Fitting an antibody to a charged face of a LysR family regulator

How do you grip a protein surface that is covered in charge? Lysines, arginines and glutamates crowd this site, with a few nonpolar side chains among them. Their tips are comfortable in water, so a binder that buries one must offer something in return, while their long carbon stems provide surfaces to pack against.

Our target is a LysR family transcriptional regulator from Bacillota, possibly just one domain of it: MKAGYSLWIKSDDGTKVFGQGPYRLLVLVDKLGSLNKAASEMGMAYSKALNILKNAERELKIELLEREIGGVKGGGSKLTQEAKDLMEKYERFRNDAAEEIERIYEKYFA

Our starting binder is an antibody Fv, with heavy and light variable domains: VH: EVQLQQSGPELVKPGASVKISCKASGYTFTDSYMNWMKQSPEKSLEWIGEIDPETGKTTDNQKFKAKATLTVDKSSSTAYMQLKSLTSEDSAVYYCARRGFDYWGQGTSVTVSS VL: DIVLTQSPASLAVSLGQRATISCRASESVSQVGLNLVQWYQQKPGQPPKVLIYAAKFLESGVPARFSGSGSGTDFSLNIHPVEEDDIAMYFCQQTLKDPVTFGGGTKLEIK

Predicted starting complex, target first:
Amino acid sequence: MKAGYSLWIKSDDGTKVFGQGPYRLLVLVDKLGSLNKAASEMGMAYSKALNILKNAERELKIELLEREIGGVKGGGSKLTQEAKDLMEKYERFRNDAAEEIERIYEKYFA
Amino acid sequence: EVQLQQSGPELVKPGASVKISCKASGYTFTDSYMNWMKQSPEKSLEWIGEIDPETGKTTDNQKFKAKATLTVDKSSSTAYMQLKSLTSEDSAVYYCARRGFDYWGQGTSVTVSS
Amino acid sequence: DIVLTQSPASLAVSLGQRATISCRASESVSQVGLNLVQWYQQKPGQPPKVLIYAAKFLESGVPARFSGSGSGTDFSLNIHPVEEDDIAMYFCQQTLKDPVTFGGGTKLEIK
């Protein structure tokens, strides 16, 4: 048996800002070069995927996707350096949290 | 329509260099990284490296670091790969492909013969 | 480097039957539940064409008789029913870690 949980960075008003979902979306955008394909793999509409990223940008005061020149299809094919830095921090945060939560779980239920 | 048009076949002598071009159209050239692959008859595809057309920064496969140099010309929307000190082991078809690998160039055959 | 091992190297299948091609990675190519494997079809004299991205999603314009599955280290491409147009080389690819690597390829032939 293992601990189950959901991990999110939230704003002071309780709005989810960044977590595993937006992180996975950024991984897919980086590797596939397409927000549309990333959204499809995550089972969500393109507009929902875009709104998730725009909300994170607004709350964290950073840009996650490089500015696109021209058409609708060109949106967000490259990650900014700020996005890559955020992903590295979140990875470490998630991994450290997972280790500590599992240690606490074993303390009480093992 | 996204297209990647590569330069024509090359027949060269050992020790020479070649420069292969890959001209992008149908999308904004600086919006996508450009990858290069080698395909020889005896081996599967091998990734040579990737270049960011906006900055010129590369991520290179260490196996090809001394062999291949990746560059871009933003004004012509063209990526280049230079292969140097050619040997028979470099005879292959070389491809460009943008990140995501959804669009590939038609391939450039390089034949090194003495 | 993540080594991708495809099997079989060559496969002969009767028209209308199922072809299954395996790709095994030397280490996990999954990140946070995302499987970063693509499948390609390559016909003689042509560049590879993407069939499947992210292990199981069909690229636009690819017939539904192609499907992908798997996770972690073990992935499969299925073709059912096999048609004559499917005679080609097939490759898997991982993009999780640099260097990007490809499987050795599987030649599909009709019996």
């Amino acid at each position: 048996m293992k601990a189950g949980y959901s991990l999110w960075i939230k704003s002071d008003d309780g709005t989810k800002v960044f977590g595993q979902g937006p992180y996975r979306l950024l991984v897919l955008v980086d590797k596939l070069g397409s927000l549309n394909k990333a959204a499809s793999e995550m089972g969500m509409a393109y507009s929902k995927a875009l709104n998730i990223l725009k909300n994170a940008e607004r709350e964290l005061k950073i840009e996650l996707l490089e500015r696109e020149i021209g058409g609708v299809k060109g949106g967000g094919s490259k990650l900014t350096q700020e996005a890559k830095d955020l992903m590295e921090k979140y990875e470490r945060f998630r991994n450290d949290a997972a280790e500590e939560i599992e240690r606490i779980y074993e303390k009480y239920f093992a | 329509e996204v297209q990647l048009q590569q330069s024509g076949p090359e027949l060269v002598k050992p020790g020479a260099s070649v420069k292969i071009s890959c001209k992008a159209s149908g999308y904004t050239f600086t919006d996508s990284y450009m990858n290069w692959m080698k395909q020889s008859p005896e081996k599967s595809l091998e990734w040579i490296g990737e270049i960011d057309p906006e900055t010129g920064k590369t991520t290179d496969n260490q196996k090809f670091k001394a062999k291949a140099t990746l560059t871009v010309d933003k004004s012509s929307s063209t990526a280049y790969m230079q292969l140097k000190s050619l040997t028979s082991e470099d005879s292959a078809v070389y491809y460009c492909a943008r990140r995501g690998f959804d669009y590939w160039g038609q391939g450039t055959s390089v034949t090194v013969s003495s | 480097d993540i080594v991708l091992t495809q099997s079989p190297a060559s496969l002969a299948v009767s028209l209308g039957q199922r072809a299954t091609i395996s790709c095994r990675a030397s280490e996990s190519v999954s990140q946070v539940g995302l499987n970063l494997v693509q499948w390609y079809q390559q016909k003689p004299g042509q560049p590879p064409k993407v069939l499947i991205y992210a292990a199981k999603f069909l690229e636009s314009g690819v017939p539904a008789r192609f499907s992908g599955s798997g996770s972690g280290t073990d992935f499969s491409l299925n073709i059912h029913p096999v048609e004559e147009d499917d005679i080609a080389m097939y490759f898997c690819q991982q993009t999780l870690k640099d260097p990007v690597t490809f499987g050795g390829g599987t030649k599909l032939e009709i019996k």

Every structure and binding outcome here comes from prediction, and none from measurement. Numbering runs sequentially along each chain. Binder residues are labelled heavy or light, and each variant is compared with the template, the best design so far.

We begin with heavy G100L and light L34W. Heavy Gly100 grazes target Lys31 and Leu32, while light Leu34 packs against target Arg24, Val27 and Leu28. From what the model says, the pair likely diminishes binding sharply. No reliable pose emerges. Both mutations add bulk, so crowding is plausible, though we cannot tell which is responsible.

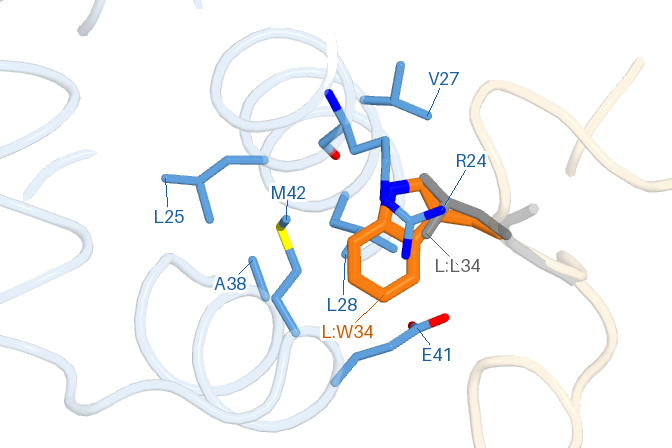
Light L34W is laid onto the template's pose near target Arg24, Val27 and Leu28, with the old side chain gray, the new one orange and target residues blue. Only one of the repeated predictions is pictured each time, with dashes for its possible hydrogen bonds; some don't hold up in repeat predictions, and the text doesn't count them.

Now take heavy R99Y and light V32D. Heavy Arg99 makes a salt bridge and a backbone hydrogen bond with target Asp30. Light Val32 packs on target Tyr23 and Arg24, and its backbone hydrogen-bonds to that arginine. The predicted effect on binding is strongly unfavorable, and the antibody cannot be placed with confidence. Losing the salt bridge could be costly, as could putting a carboxylate into a packing position.

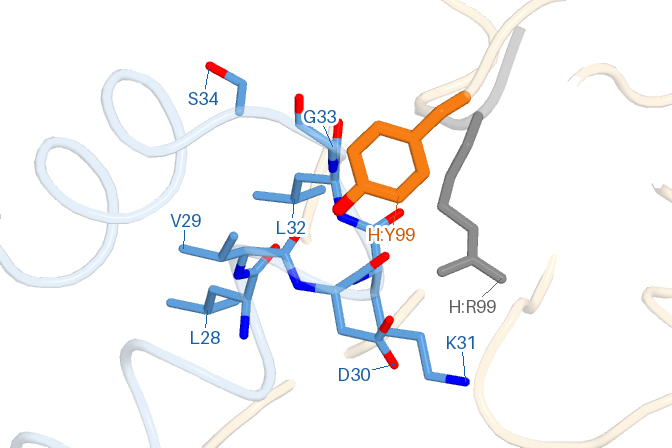
Heavy R99Y is laid onto the template's pose near target Asp30 and Lys31.

In light L36I/Y53W, the original leucine rests on target Lys31, and the tyrosine, a framework residue, on target Leu32 and Lys37. Computed affinity is roughly maintained, so we keep the template. Both replacements preserve those contacts. The tryptophan also reaches target Ser40, while light Thr95 loses a backbone hydrogen bond to target Lys31, so small gains and losses may cancel.

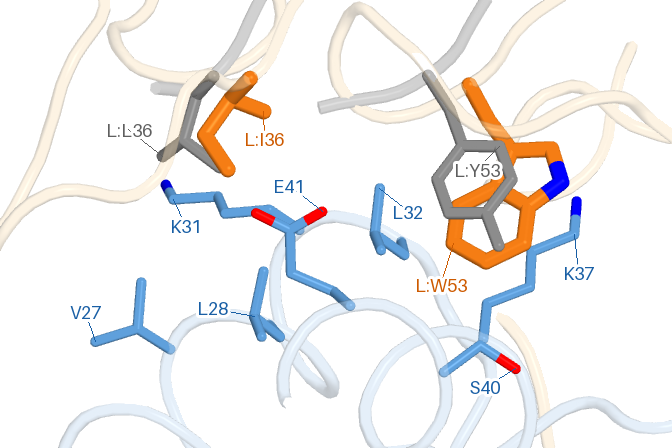
Light L36I/Y53W is shown with target Lys31, Leu32, Lys37 and Ser40.

Heavy T28I and light G33E change two residues at the margins, which brush target Ile69 and Arg24 respectively. Together they are predicted to weaken binding. A glutamate near an arginine sounds attractive, but there is no trustworthy pose to inspect. The light loop may need glycine's flexibility, or the heavy loop may prefer a polar threonine.

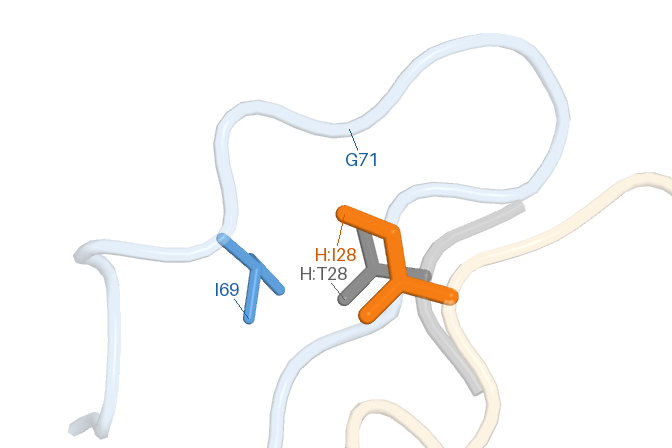
Heavy T28I is shown near target Ile69 and Gly71.

Consider heavy D31Y. The aspartate lies against target Glu68, placing two negative charges together. This variant has higher predicted affinity and becomes the template. The tyrosine spreads across target Glu66, Arg67 and Glu68, and heavy Thr28 gains a hydrogen bond to that last glutamate, although heavy Thr30 loses its backbone bond to target Lys78. The likely benefit is twofold: the repulsion disappears, and a broad ring covers the target's strand.

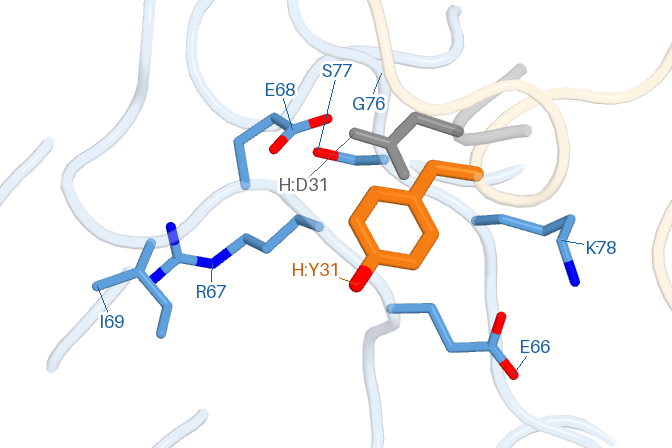
Heavy D31Y is shown beside target Glu66, Arg67 and Glu68.

Light N35K replaces an asparagine that only just meets target Glu41. The model suggests that binding likely falls a long way. The lysine forms a hydrogen bond with that glutamate involving backbone, but no salt bridge. Light Leu36 picks up target Leu32 as light Tyr53 loses it, and heavy Thr28 gives up its new hydrogen bond. Perhaps the longer side chain unsettles how the whole antibody sits.

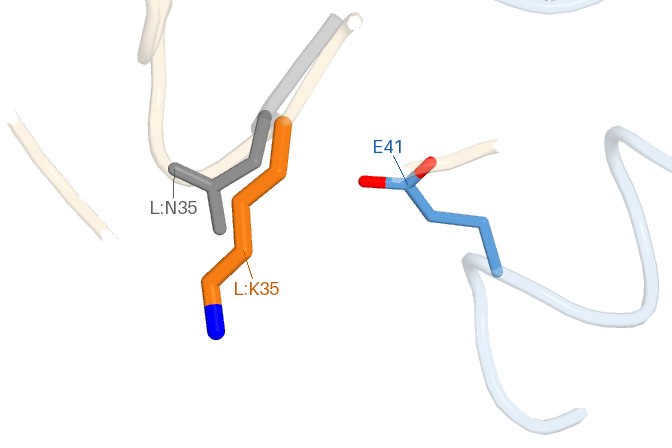
Light N35K is shown beside target Glu41.

Next come heavy S32L and light L34V. The serine skims target Gly76, Ser77 and Lys78, and the leucine now packs on target Glu41 as well as Arg24, Val27 and Leu28. The computed effect on binding is very unfavorable, with no dependable pose. Valine may be too short to cover that patch, or leucine too large for the serine's place.

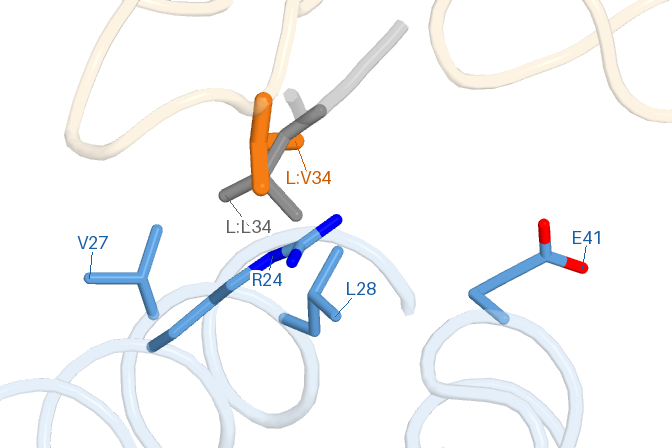
Light L34V is shown with target Arg24, Val27, Leu28 and Glu41.

Heavy D102N/Y103F removes a charge and a hydroxyl from residues that lie at the edge of target Lys37 and Gly74 respectively. Predicted affinity is much worsened, and the placement becomes uncertain. Such faint contacts do little to explain this. The aspartate may attract the lysine from a distance, or these residues may help shape the third heavy loop.

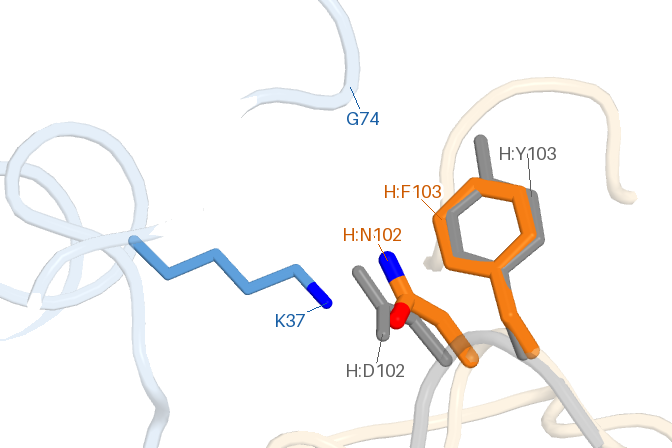
Heavy D102N/Y103F is laid onto the template's pose near target Lys37 and Gly74.

Light Y53F takes only the hydroxyl off the ring that packs on target Leu32 and Lys37. In the model, this weakens binding. Phenylalanine keeps both contacts, and an unfavorable approach of heavy Glu54 to target Glu66 even disappears, so the contacts do not account for the result. Since tryptophan was tolerated in its pair, a ring with a polar group may suit this spot.

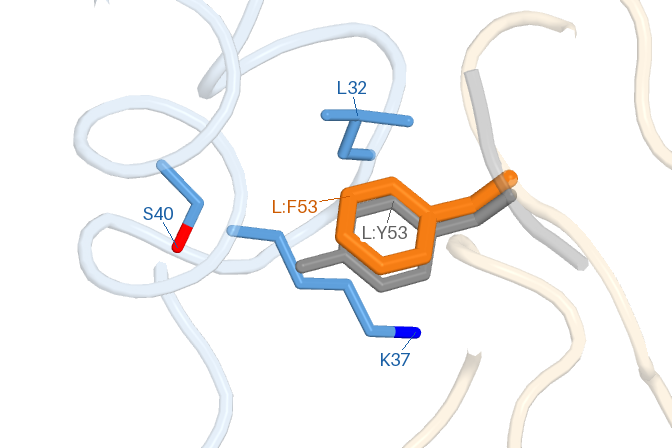
Light Y53F is shown with target Leu32, Lys37 and Ser40.

With heavy S32G/R99K, we revisit the serine near target Gly76 to Lys78 and the arginine paired with target Asp30. Against the template, predicted affinity is far lower, and no convincing pose is found. Lysine keeps the charge but may fail to reproduce the hydrogen bonds of arginine's flat guanidinium group. Glycine could also loosen the first heavy loop.

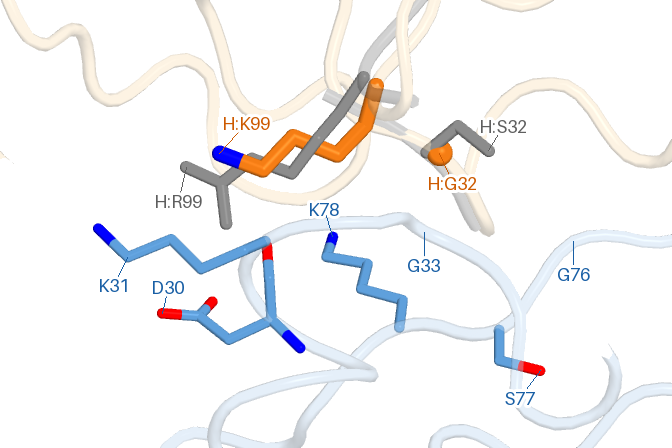
Heavy S32G/R99K is shown with target Asp30, Gly76, Ser77 and Lys78.

Heavy D52G and light Y53R replace an aspartate that forms a salt bridge with target Lys78 and the ring lying on target Leu32 and Lys37. Going by the model, binding likely suffers badly. The complex is left without a firm arrangement. Glycine cannot make the bridge, and arginine would bring positive charge toward a lysine, so either could do the damage.

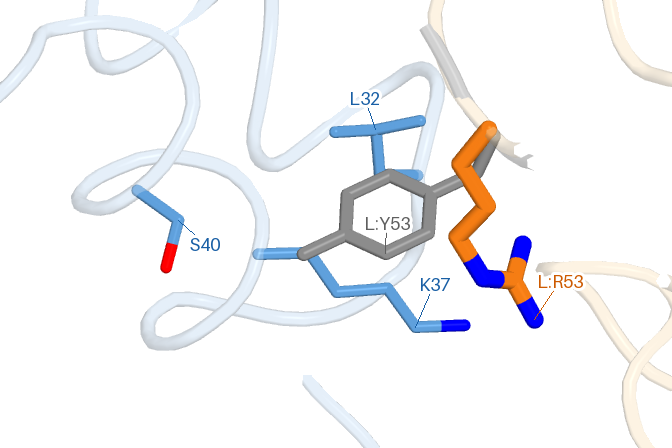
Light Y53R is laid onto the template's pose near target Leu32, Lys37 and Ser40.

Now for light Q31K/T95I. In this template the glutamine has no consistent partner, and the threonine's backbone hydrogen-bonds to target Lys31. The predicted effect on binding is favorable, and we carry both mutations forward. The new lysine packs on target Val27, while the isoleucine trades the hydrogen bond for packing on target Lys31. Both plausibly work through their hydrocarbon portions, though we cannot divide the credit.

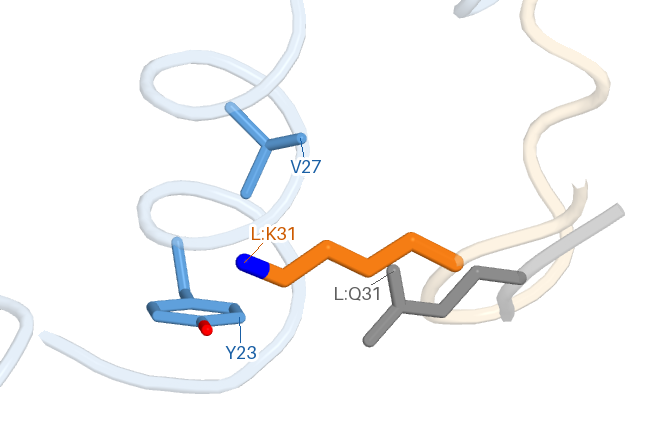
Light Q31K is shown with target Tyr23 and Val27.

In light V32L/F57Q, the valine starts out against target Tyr23 and Arg24, and the phenylalanine against target Glu41. Computed affinity is improved, and this becomes the template. Leucine retains the packing and the backbone hydrogen bond, while glutamine both packs on the glutamate and hydrogen-bonds to it. An amide seems a better neighbor for a carboxylate than a phenyl ring, but the leucine may contribute too.

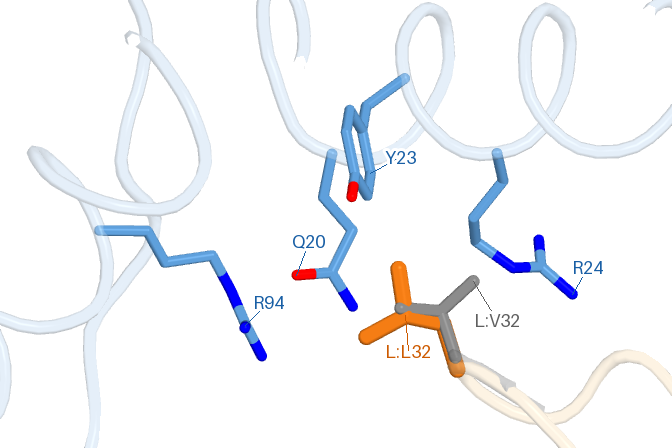
Light V32L is shown with target Gln20, Tyr23, Arg24 and Arg94.

Heavy D102Y changes, on its own, the aspartate that hardly reaches target Lys37. It is predicted to weaken binding, even though the tyrosine now packs on that lysine. The negative charge may be worth more than the added contact, which would also fit the earlier pair containing asparagine here.

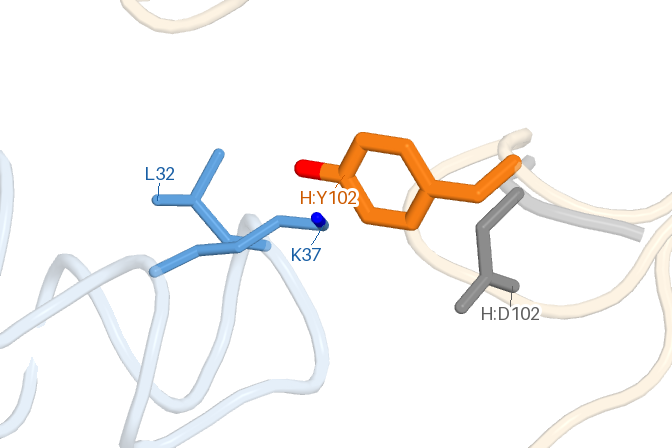
Heavy D102Y is shown near target Leu32 and Lys37.

We turn to heavy S32P and light L32Q. The serine lightly touches target Gly76 and Lys78, and the leucine sits on target Tyr23 and Arg24. This variant's predicted affinity is lower than the template's. Glutamine keeps the leucine's contacts, and light Lys56 gains a salt bridge to target Glu41. But proline only grazes target Gly75, heavy Val2 leaves target Gly74, and heavy Thr28 loses a backbone bond to target Glu68. Proline may distort its loop, though the more polar glutamine could share the blame.

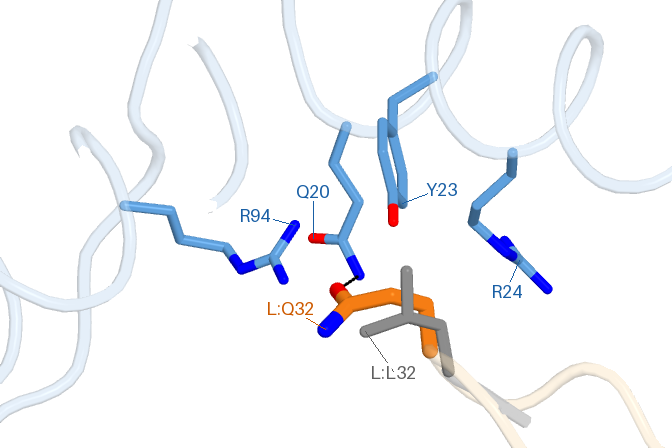
Light L32Q is shown with target Gln20, Tyr23, Arg24 and Arg94.

Heavy G100R and light L36G both act around target Lys31, where the glycine makes glancing contact and the leucine packs. From what the model says, binding likely drops steeply, and no credible pose remains. The pair strips away a packing side chain and puts a bulky positive one near a lysine, either of which could be disruptive.

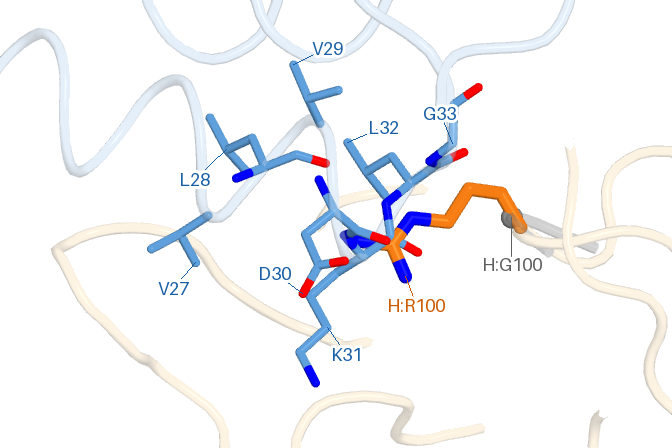
Heavy G100R is laid onto the template's pose near target Asp30, Lys31 and Leu32.

Light L32Y puts a ring where leucine meets target Tyr23 and Arg24. The predicted effect on binding is about neutral, and the template stands. Tyrosine keeps the existing contacts, adds packing on target Arg94 and hydrogen-bonds to target Glu91. Those additions may only repay the cost of drawing charged groups out of water.

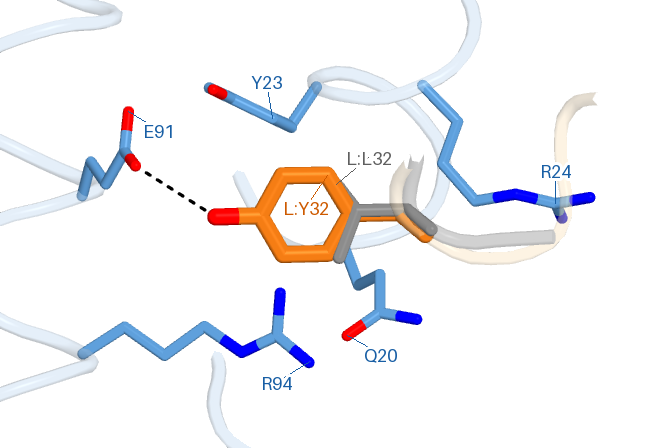
Light L32Y is shown with target Tyr23, Arg24, Glu91 and Arg94.

The best design therefore carries heavy D31Y and light Q31K/V32L/F57Q/T95I. It has a confidently modelled interface and is predicted to bind far better than the start.

Here is its sequence: VH: EVQLQQSGPELVKPGASVKISCKASGYTFTYSYMNWMKQSPEKSLEWIGEIDPETGKTTDNQKFKAKATLTVDKSSSTAYMQLKSLTSEDSAVYYCARRGFDYWGQGTSVTVSS VL: DIVLTQSPASLAVSLGQRATISCRASESVSKLGLNLVQWYQQKPGQPPKVLIYAAKQLESGVPARFSGSGSGTDFSLNIHPVEEDDIAMYFCQQILKDPVTFGGGTKLEIK

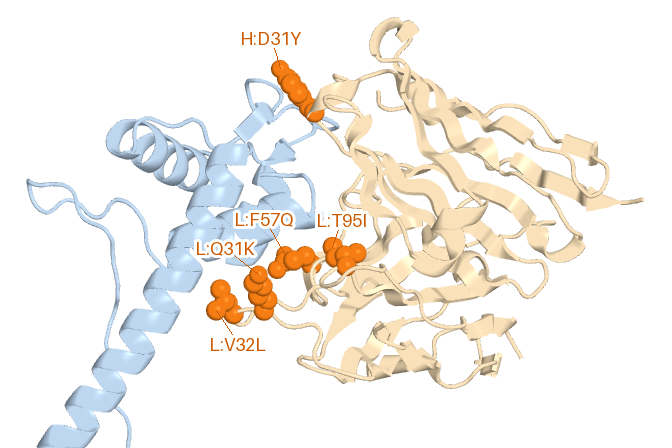
The whole final complex is shown with the target pale blue, the binder pale orange and the side chains that differ from the start as orange spheres.

So what does this target want? On the heavy chain, the predictions favor tyrosine at 31 over target Glu66 to Glu68, where aspartate meets a like charge. The preferred design keeps heavy Arg99 paired with target Asp30 and heavy Asp52 with target Lys78, with heavy Tyr33 packing on that lysine and hydrogen-bonding to target Lys84.

On the light chain, they favor hydrocarbon against the helix running from target Tyr23 to Lys31: lysine's stem at 31, leucine or tyrosine at 32, leucine at 34, and aliphatic side chains at 36 and 95. Light Tyr53 covers target Leu32 and Lys37, light Glu59 answers that lysine's charge, and light Gln57 gives target Glu41 a hydrogen bond.

The predictions argue against lysine at light 35, phenylalanine at light 53 and tyrosine in place of heavy Asp102. More tentatively, because these changes came in pairs, they discourage enlarging heavy Gly100 or light Gly33, replacing heavy Ser32, resizing light Leu34 or disturbing the heavy chain's salt bridges. Overall, they favor packing along the target's long side chains while leaving its charges with suitable partners.